Researcher: A tryptophan sits on a strand of our target, an RHS repeat domain-containing protein from Ornithobacterium rhinotracheale, at the site a nanobody is meant to cover. Both chains are numbered sequentially, without an antibody numbering scheme.

The target is: MQEVFENGGVYEYQYNSKGLLIKKSMKISRHQEQTEEYKYDEEGRCVFKLTRFIDWVTDRKWSETEKYEFNEKGQKIKMISFFDTHQSKTRPDNDVFHDYTYDEKNGNLIRITQKNSQGETLKVENYTYDEDGNLIKENKRDGESEKEDIINYNYIYF

The starting nanobody is: QVQLQESGGGLVQAGESLRLSCAASGGISSDYAMGWFRQAPGKEREFVASIRWLNGFTYAMDFVKGRFTISRDNSKNTLYLQMNSLKPEDTAVYYCAAATNWGRPPFINLYTYWGQGTQVTVSS

Backbone model:
């Protein structure tokens, strides 16, 4: 399937025999391409995503890798991401480790913690829900500066 | 939405330094890549350097490596570009920009928010 965007970009899609997306390609310009590749476990859950950017004129490359882990209930519990600019022989450490925590009674996602490879906290996001399962509060706390961003949601029913 | 405003440009002699700032009103998401671009008269706008807001990971073009340093102050929602050992070839309008997904390459069409620019002039 091909789609054309305002800047002349074209998307192409590839699927495996189970109908799951395994590759998505986009020409960003005549000389620039973005691709995304996906892998799945036996239950059809995405466990791996690789994004590549290539500029054929300058021979510049980027890549971003994401790896996911799931619990037995099918909930995502971990994600590791890292980025490679291909500027040097050894990739600098930029790994971000995500942990996802769920309420055991209702299965709502209540916390995401992001850490670097030294175990230092980069960010903590906390989510609070009402009795009907609607999100009513987000609290995002920066691990370095302790700055907090709080969003409250109010639902009005007539 | 997010507005970006550059400051710190001016006229300097070759070999001197300048520090550019980019203030973001409305805040900067930790998911953003923030960067500097520049445009000399009669030339296309070109990428200079970028930083991932979440963890401060940086990337800079070879032509400025060792001379320019990109940094951020998360508490002030401010991006910086420290420019040392300036050359006449560095004369340009410098733009602050943001991409809504981190890890963006130096492709100008992937940056969503832009400042209005600040002039840097380096005389010989």
């Amino acid at each position: 399937m091909q789609e054309v965007f305002e800047n002349g970009g074209v998307y192409e899609y590839q699927y495996n025999s189970k109908g799951l997306l395994i590759k998505k390609s986009m020409k960003i310009s005549r000389h620039q391409e973005q691709t995304e590749e996906y892998k799945y476990d036996e239950e059809g859950r995405c466990v791996f995503k690789l994004t590549r950017f290539i500029d054929w004129v300058t021979d510049r490359k980027w890549s971003e890798t994401e790896k996911y882990e799931f619990n037995e209930k099918g909930q995502k519990i971990k994600m590791i991401s890292f980025f490679d600019t291909h500027q040097s022989k050894t990739r600098p450490d930029n790994d971000v480790f995500h942990d996802y925590t769920y309420d055991e009674k209702n299965g709502n996602l209540i916390r995401i913690t992001q850490k670097n490879s030294q175990g230092e906290t980069l960010k903590v996001e906390n989510y609070t829900y009402d009795e009907d399962g609607n999100l009513i509060k987000e609290n995002k706390r920066d691990g370095e500066s302790e700055k907090e961003d709080i969003i409250n949601y109010n639902y009005i029913y007539f | 939405q997010v507005q970006l405003q550059e400051s710190g440009g001016g006229l300097v002699q070759a070999g001197e330094s300048l520090r550019l700032s980019c203030a973001a009103s409305g805040g900067i998401s930790s998911d953003y890549a923030m960067g500097w671009f520049r445009q000399a008269p009669g030339k296309e706008r070109e990428f200079v350097a970028s930083i991932r807001w979440l963890n401060g990971f940086t990337y800079a073009m070879d032509f400025v490596k060792g001379r320019f340093t990109i940094s951020r102050d998360n508490s002030k929602n401010t991006l910086y570009l420290q420019m040392n050992s300036l050359k006449p070839e560095d004369t340009a309008v410098y733009y602050c920009a943001a991409a809504t997904n981190w890890g963006r390459p130096p492709f100008i069409n992937l940056y969503t928010y832009w400042g209005q620019g600040t002039q840097v002039t380096v005389s010989s």

Modeller: That is the target's Trp62, with Phe53 and Phe83 on strands in the same site. All structures and binding effects here are computed, not measured.

Researcher: What does Arg104→His in the nanobody's CDR3 do?

Modeller: It is predicted to diminish binding, so the start remains the running best. Arginine grazes the target's Gln34, Phe53 and Trp62, while the shorter histidine brushes only Gln34. The binder's Phe57 also loses contact with target Pro92.

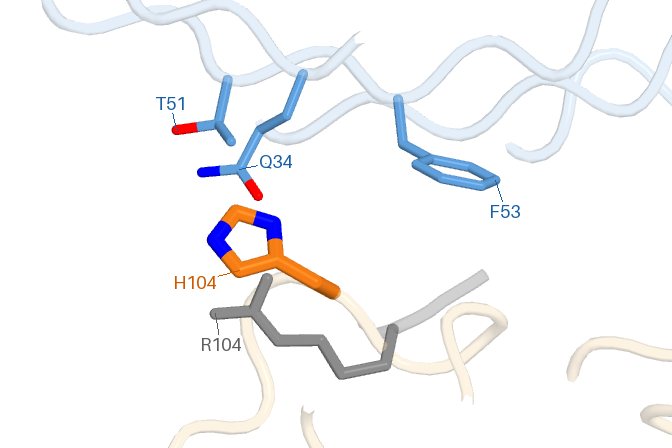
Arg104→His near target Gln34, Thr51 and Phe53, with the old side chain gray, the new one orange and target residues blue. Only one of the repeated predictions is pictured each time, with dashes for its possible hydrogen bonds; only those that persist from model to model count as bonds in the text.

Researcher: And Tyr59→Ser in CDR2, with Phe107→Ile and Leu110→Val in CDR3?

Modeller: Together they are predicted to destabilize the complex greatly, leaving no reliable pose. Tyr59 had rested on the target's Trp62, Thr85 and Gln87, and the other two shared its Ile28 and Phe53. All three side chains shrink, so lost packing is plausible, but no single mutation can be blamed.

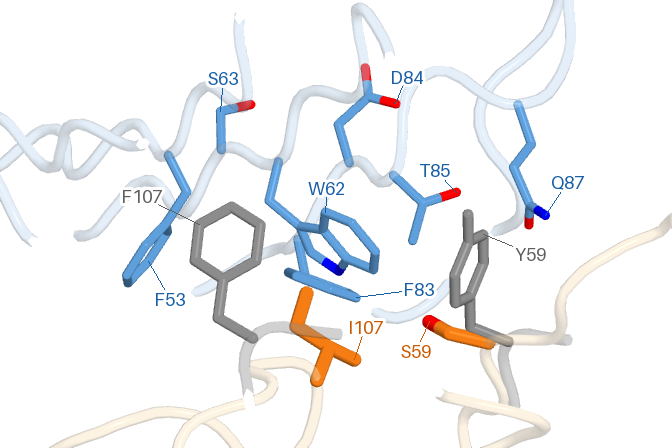
Tyr59→Ser and Phe107→Ile laid onto the earlier pose, near target Phe53, Trp62, Phe83, Thr85 and Gln87.

Researcher: What about Leu110→Arg alone?

Modeller: It is predicted to diminish binding sharply, and the docking becomes uncertain. Leucine lay against the target's Ile28 and Phe53, a nonpolar patch that probably accommodates a charge poorly.

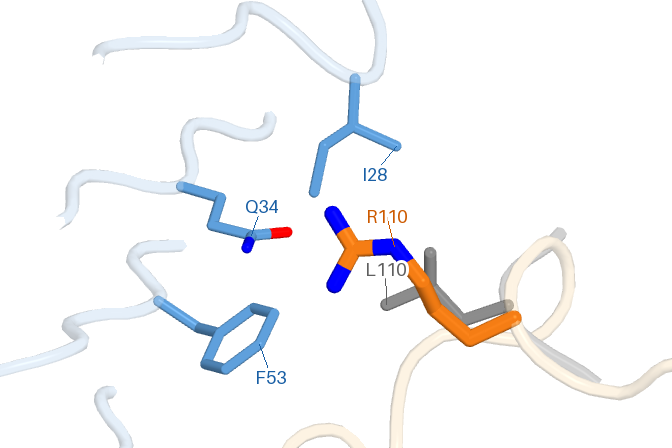
Leu110→Arg laid onto the earlier pose, beside target Ile28, Gln34 and Phe53.

Researcher: How does Pro106→Leu in CDR3 fare?

Modeller: This mutation is predicted to stabilize the complex, giving a new running best. Proline touched the target's Trp62, whereas leucine reaches its Arg60. The binder's Asp31 gains a salt bridge to target Lys123, and its Asn55 and Lys65 hydrogen-bond to the backbone of target Asn94 and Gln87. A few contacts go, including binder Ser30's bond to Lys123. The benefit may come from this wider resettling.

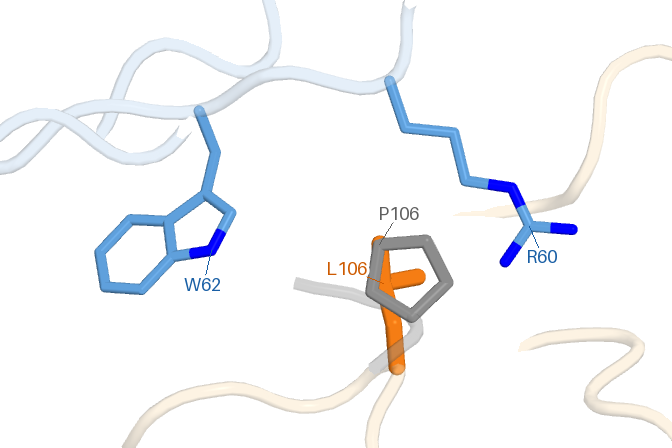
Pro106→Leu beside target Arg60 and Trp62.

Researcher: On that design, what does Phe57→Leu in CDR2 do?

Modeller: It is predicted to destabilize the complex severely, with no trustworthy placement, and is not kept. The ring covered the target's Phe83, Thr85 and Asn94, and the smaller leucine may supply too little surface in this design.

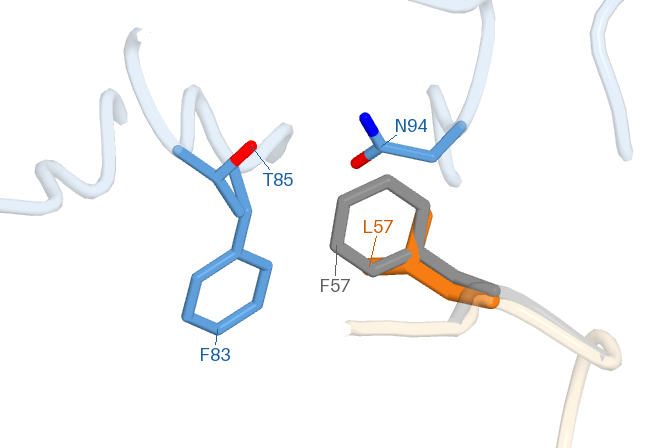
Phe57→Leu laid onto the earlier pose, near target Phe83, Thr85 and Asn94.

Researcher: And Thr112→Val in CDR3?

Modeller: Valine there is predicted to diminish binding. Neither residue touches the target consistently, so contacts do not explain it.

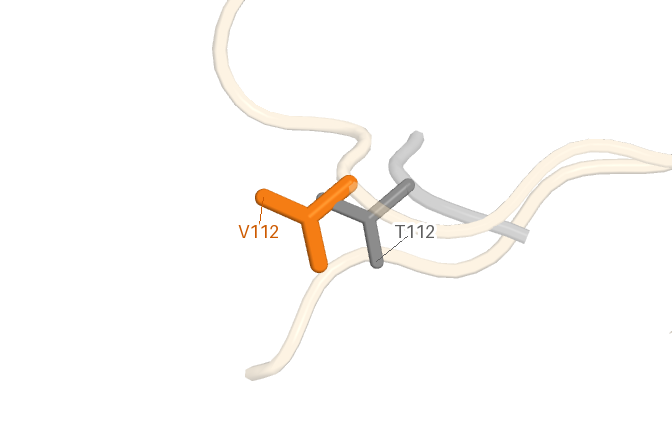
Thr112→Val, with no target residue close enough to draw.

Researcher: What if Leu54→Ile and Tyr59→Gly in CDR2 accompany Leu106→Gly?

Modeller: That design is predicted to destabilize the complex heavily, and its pose is unresolved. Leu54 had met the target's Val96, Leu122 and Lys123, Tyr59 its Thr85 and Gln87, and Leu106 its Arg60. Two glycines remove side chains and add flexibility, though the three effects cannot be separated.

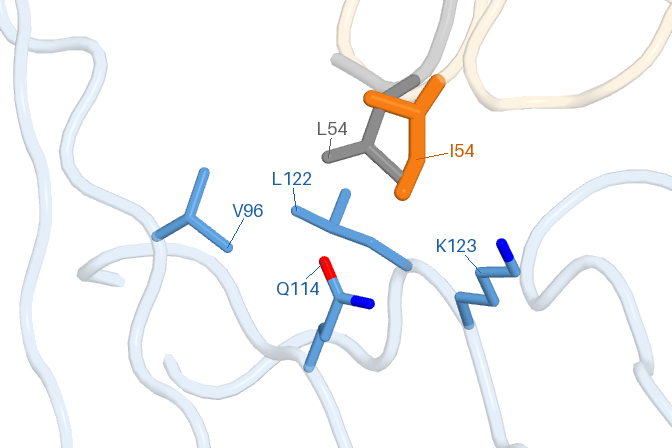
Leu54→Ile laid onto the earlier pose, near target Val96, Gln114, Leu122 and Lys123.

Researcher: How about Phe57→Leu together with Pro105→Phe and Phe107→Val in CDR3?

Modeller: The combination is predicted to boost binding and becomes the running best. Pro105 had no lasting contact in the previous one, but phenylalanine lies against the target's Trp62 and Phe83, aromatic against aromatic. Val107 keeps target Phe53 and adds Ile28. Leu57 retains target Phe83, Thr85 and Asn94, although binder Asn55 loses its hydrogen bond. Leu57 did badly alone, so its effect evidently depends on the accompanying mutations.

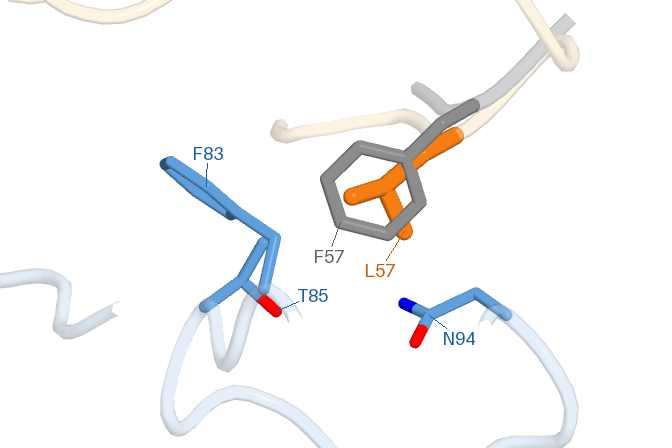
Phe57→Leu against target Phe83, Thr85 and Asn94.

Researcher: From there, what does Asn55→Gln in CDR2 do?

Modeller: It is predicted to diminish binding drastically, with no dependable binding mode. Asparagine only skims the target's Asn94 and Val96, too little contact to explain so large an effect.

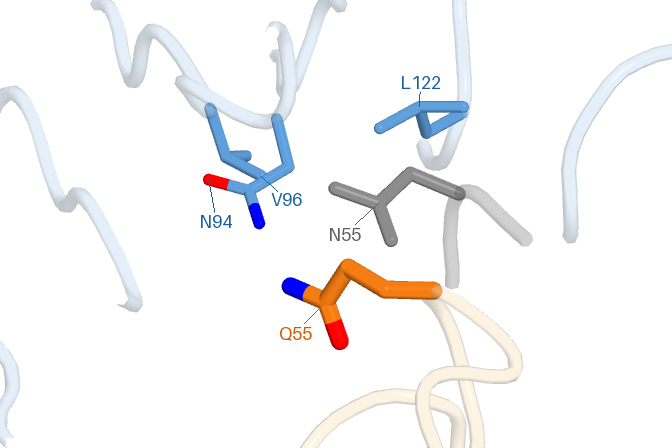
Asn55→Gln near target Asn94, Val96 and Leu122.

Researcher: And the reversion Phe105→Pro?

Modeller: Restoring proline is predicted to destabilize the complex greatly, and the pose becomes doubtful. This isolates position 105, suggesting that the running best relies on the ring lying against target Trp62 and Phe83.

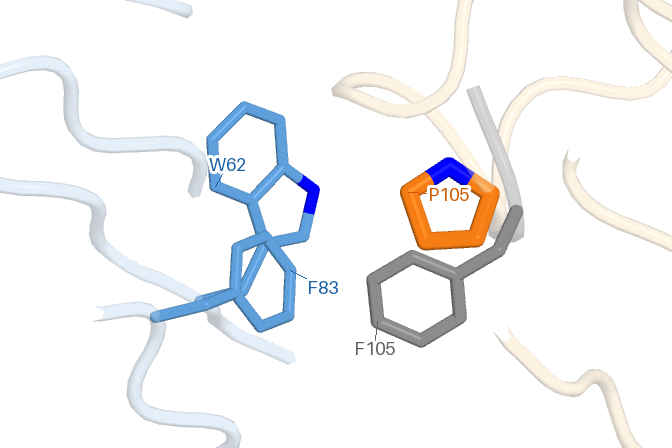
Phe105→Pro beside target Trp62 and Phe83.

Researcher: What about Phe105→Val?

Modeller: Valine is also predicted to diminish binding steeply, without a settled pose. Being hydrophobic seems insufficient, and spanning the target's two aromatics probably takes a larger side chain. Phe105 stays.

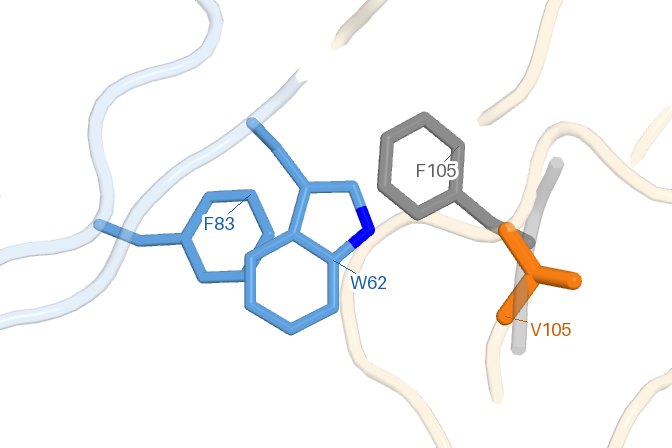
Phe105→Val laid onto the earlier pose, beside target Trp62 and Phe83.

Researcher: How do Leu57→Tyr, Trp102→Phe in CDR3 and Leu106→Val fare together?

Modeller: They are predicted to destabilize the complex markedly, leaving the placement unclear. Leu57 and Trp102 both touched the target's Phe83, while Leu106 by now met its Phe53, Arg60 and Trp62. One side chain grows and two shrink, which may spoil the fit, but the culprit is unknown.

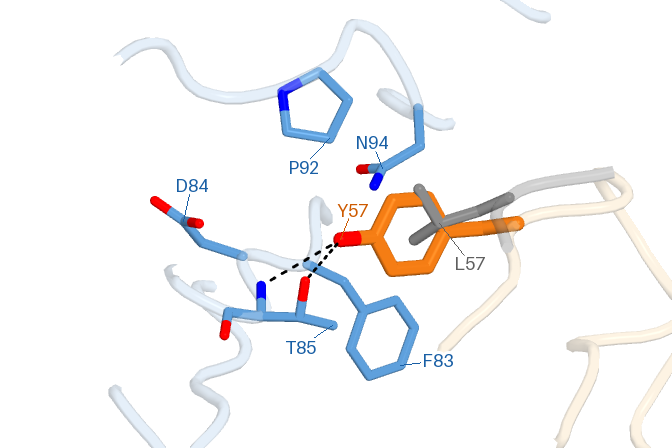
Leu57→Tyr near target Phe83, Asp84, Thr85, Pro92 and Asn94.

Researcher: And Leu54→Gly, Leu57→Ile and Val107→Phe?

Modeller: This trio is predicted to diminish binding. The nanobody shifts, with Gly54 giving up packing on the target's Val96 and Leu122 and Ile57 moving onto them. Phe107 leaves target Ile28 and spreads over Gln32, Phe53, Asp55 and Trp62. New hydrogen bonds form to target Gln114 and Thr85, but others break, as does binder Asp31's salt bridge. The gains apparently fail to cover the losses.

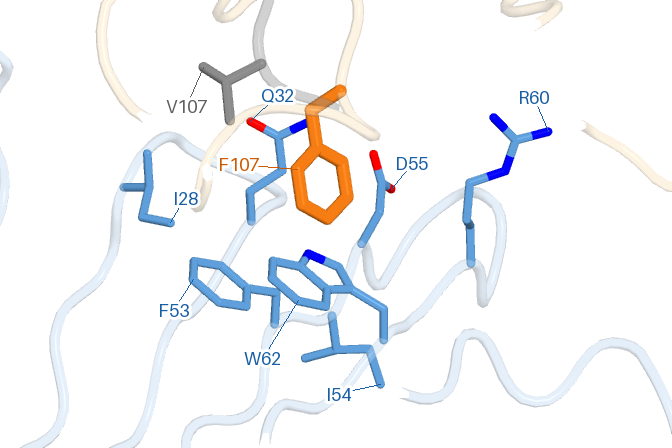
Val107→Phe near target Ile28, Gln32, Phe53, Asp55, Arg60 and Trp62.

Researcher: What does Leu54→Glu do by itself?

Modeller: Glutamate is predicted to destabilize the complex severely, and no credible pose emerges. Although the target's Lys123 is nearby, leucine sat on its Val96 and Leu122, where burying a carboxylate is probably costly.

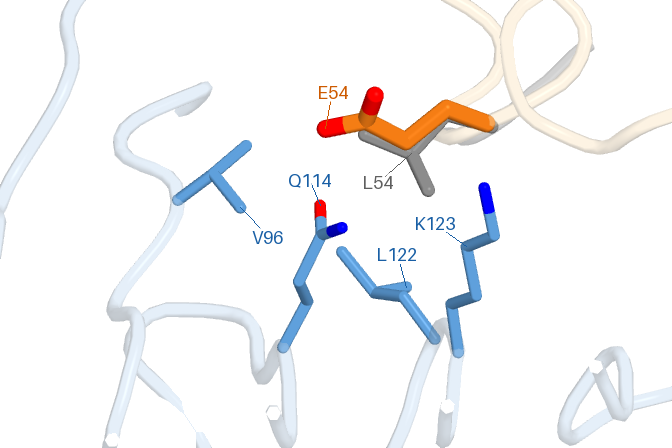
Leu54→Glu laid onto the earlier pose, near target Val96, Gln114, Leu122 and Lys123.

Researcher: And Asp31→Gly in CDR1?

Modeller: That mutation is predicted to diminish binding. The salt bridge to target Lys123 disappears. Binder Ser30 hydrogen-bonds to the lysine instead, seemingly an incomplete substitute for the charge pair.

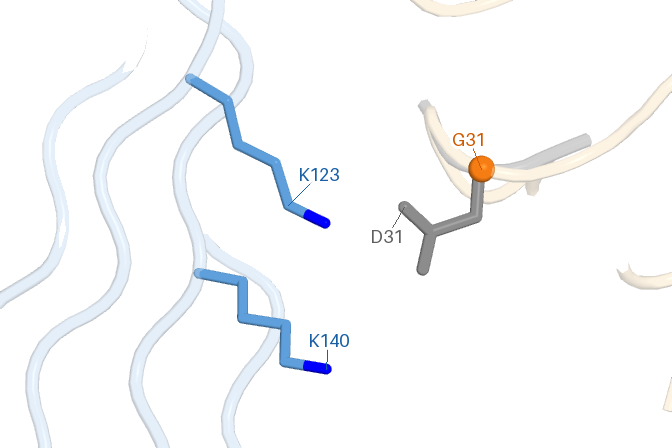
Asp31→Gly near target Lys123 and Lys140.

Researcher: How does Arg104→Tyr fare?

Modeller: Tyrosine is predicted to boost binding and is carried into the running best. Neither side chain holds a persistent target contact in this setting, but the backbone of binder Leu106 gains a hydrogen bond to target Gln32. The effect may be indirect, through the shape of CDR3. Histidine did worse in the starting design, so simply removing arginine is unlikely to explain it.

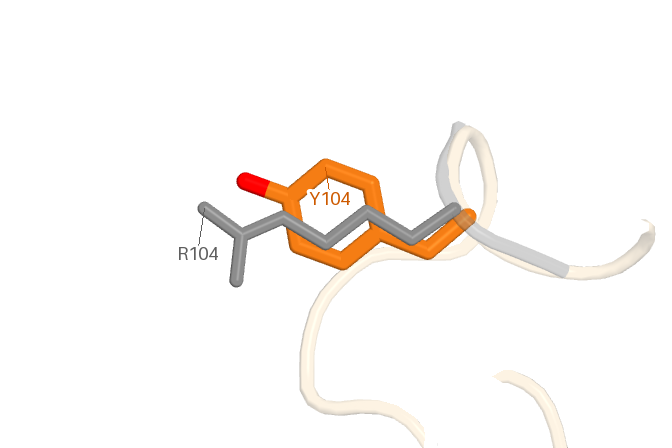
Arg104→Tyr, with no target residue close enough to draw.

Researcher: And Tyr59→Lys?

Modeller: Lysine is predicted to diminish binding greatly, leaving the pose undetermined. Tyrosine's flat ring rested on the target's Thr85 and Gln87, and a flexible, charged chain probably cannot replace that surface.

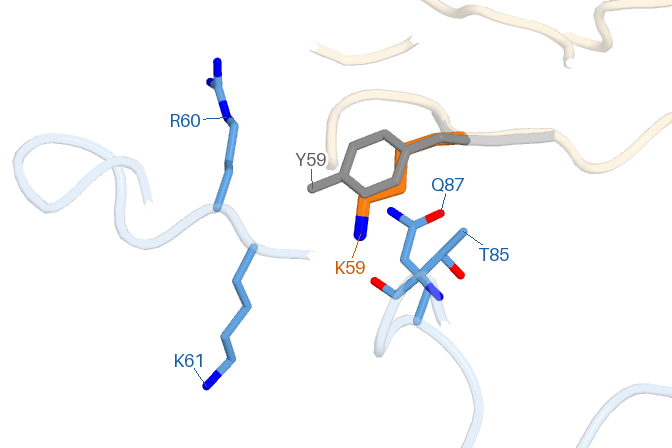
Tyr59→Lys laid onto the earlier pose, near target Arg60, Lys61, Thr85 and Gln87.

Researcher: Which design is best overall?

Modeller: The one carrying Phe57→Leu, Arg104→Tyr, Pro105→Phe, Pro106→Leu and Phe107→Val. It is predicted to stabilize the complex greatly relative to the start, and its interface is modelled with confidence.

Its sequence is: QVQLQESGGGLVQAGESLRLSCAASGGISSDYAMGWFRQAPGKEREFVASIRWLNGLTYAMDFVKGRFTISRDNSKNTLYLQMNSLKPEDTAVYYCAAATNWGYFLVINLYTYWGQGTQVTVSS

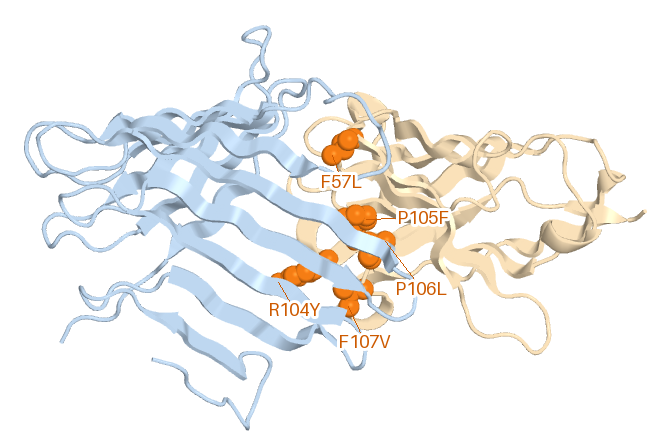
The whole final complex, with the target pale blue, the binder pale orange and side chains that differ from the start as orange spheres.

Researcher: What does this target want from a binder?

Modeller: The predictions favor broad, mostly nonpolar coverage. In CDR3, that means an aromatic Phe105 against the target's Trp62 and Phe83, Trp102 also on Phe83, Leu106 on Phe53 and Arg60, and a compact Val107 on Ile28 and Phe53. Tyr104 appears to help indirectly.

In CDR2, they favor Leu54 on the target's Val96 and Leu122, and Tyr59 on its Thr85 and Gln87. Leu57 suits target Phe83, Thr85 and Asn94, but is supported only alongside Phe105 and Val107. An acidic Asp31 pairs with target Lys123, while the framework's Ala60, Met61 and Asn74 meet target Gln87, Arg60 and Glu144.

They disfavor the charged replacements tried at binder positions 54, 59 and 110, small side chains at 105, and glycine at 31. They also favor leaving Asn55 and Thr112 alone, even though neither has much contact with the target.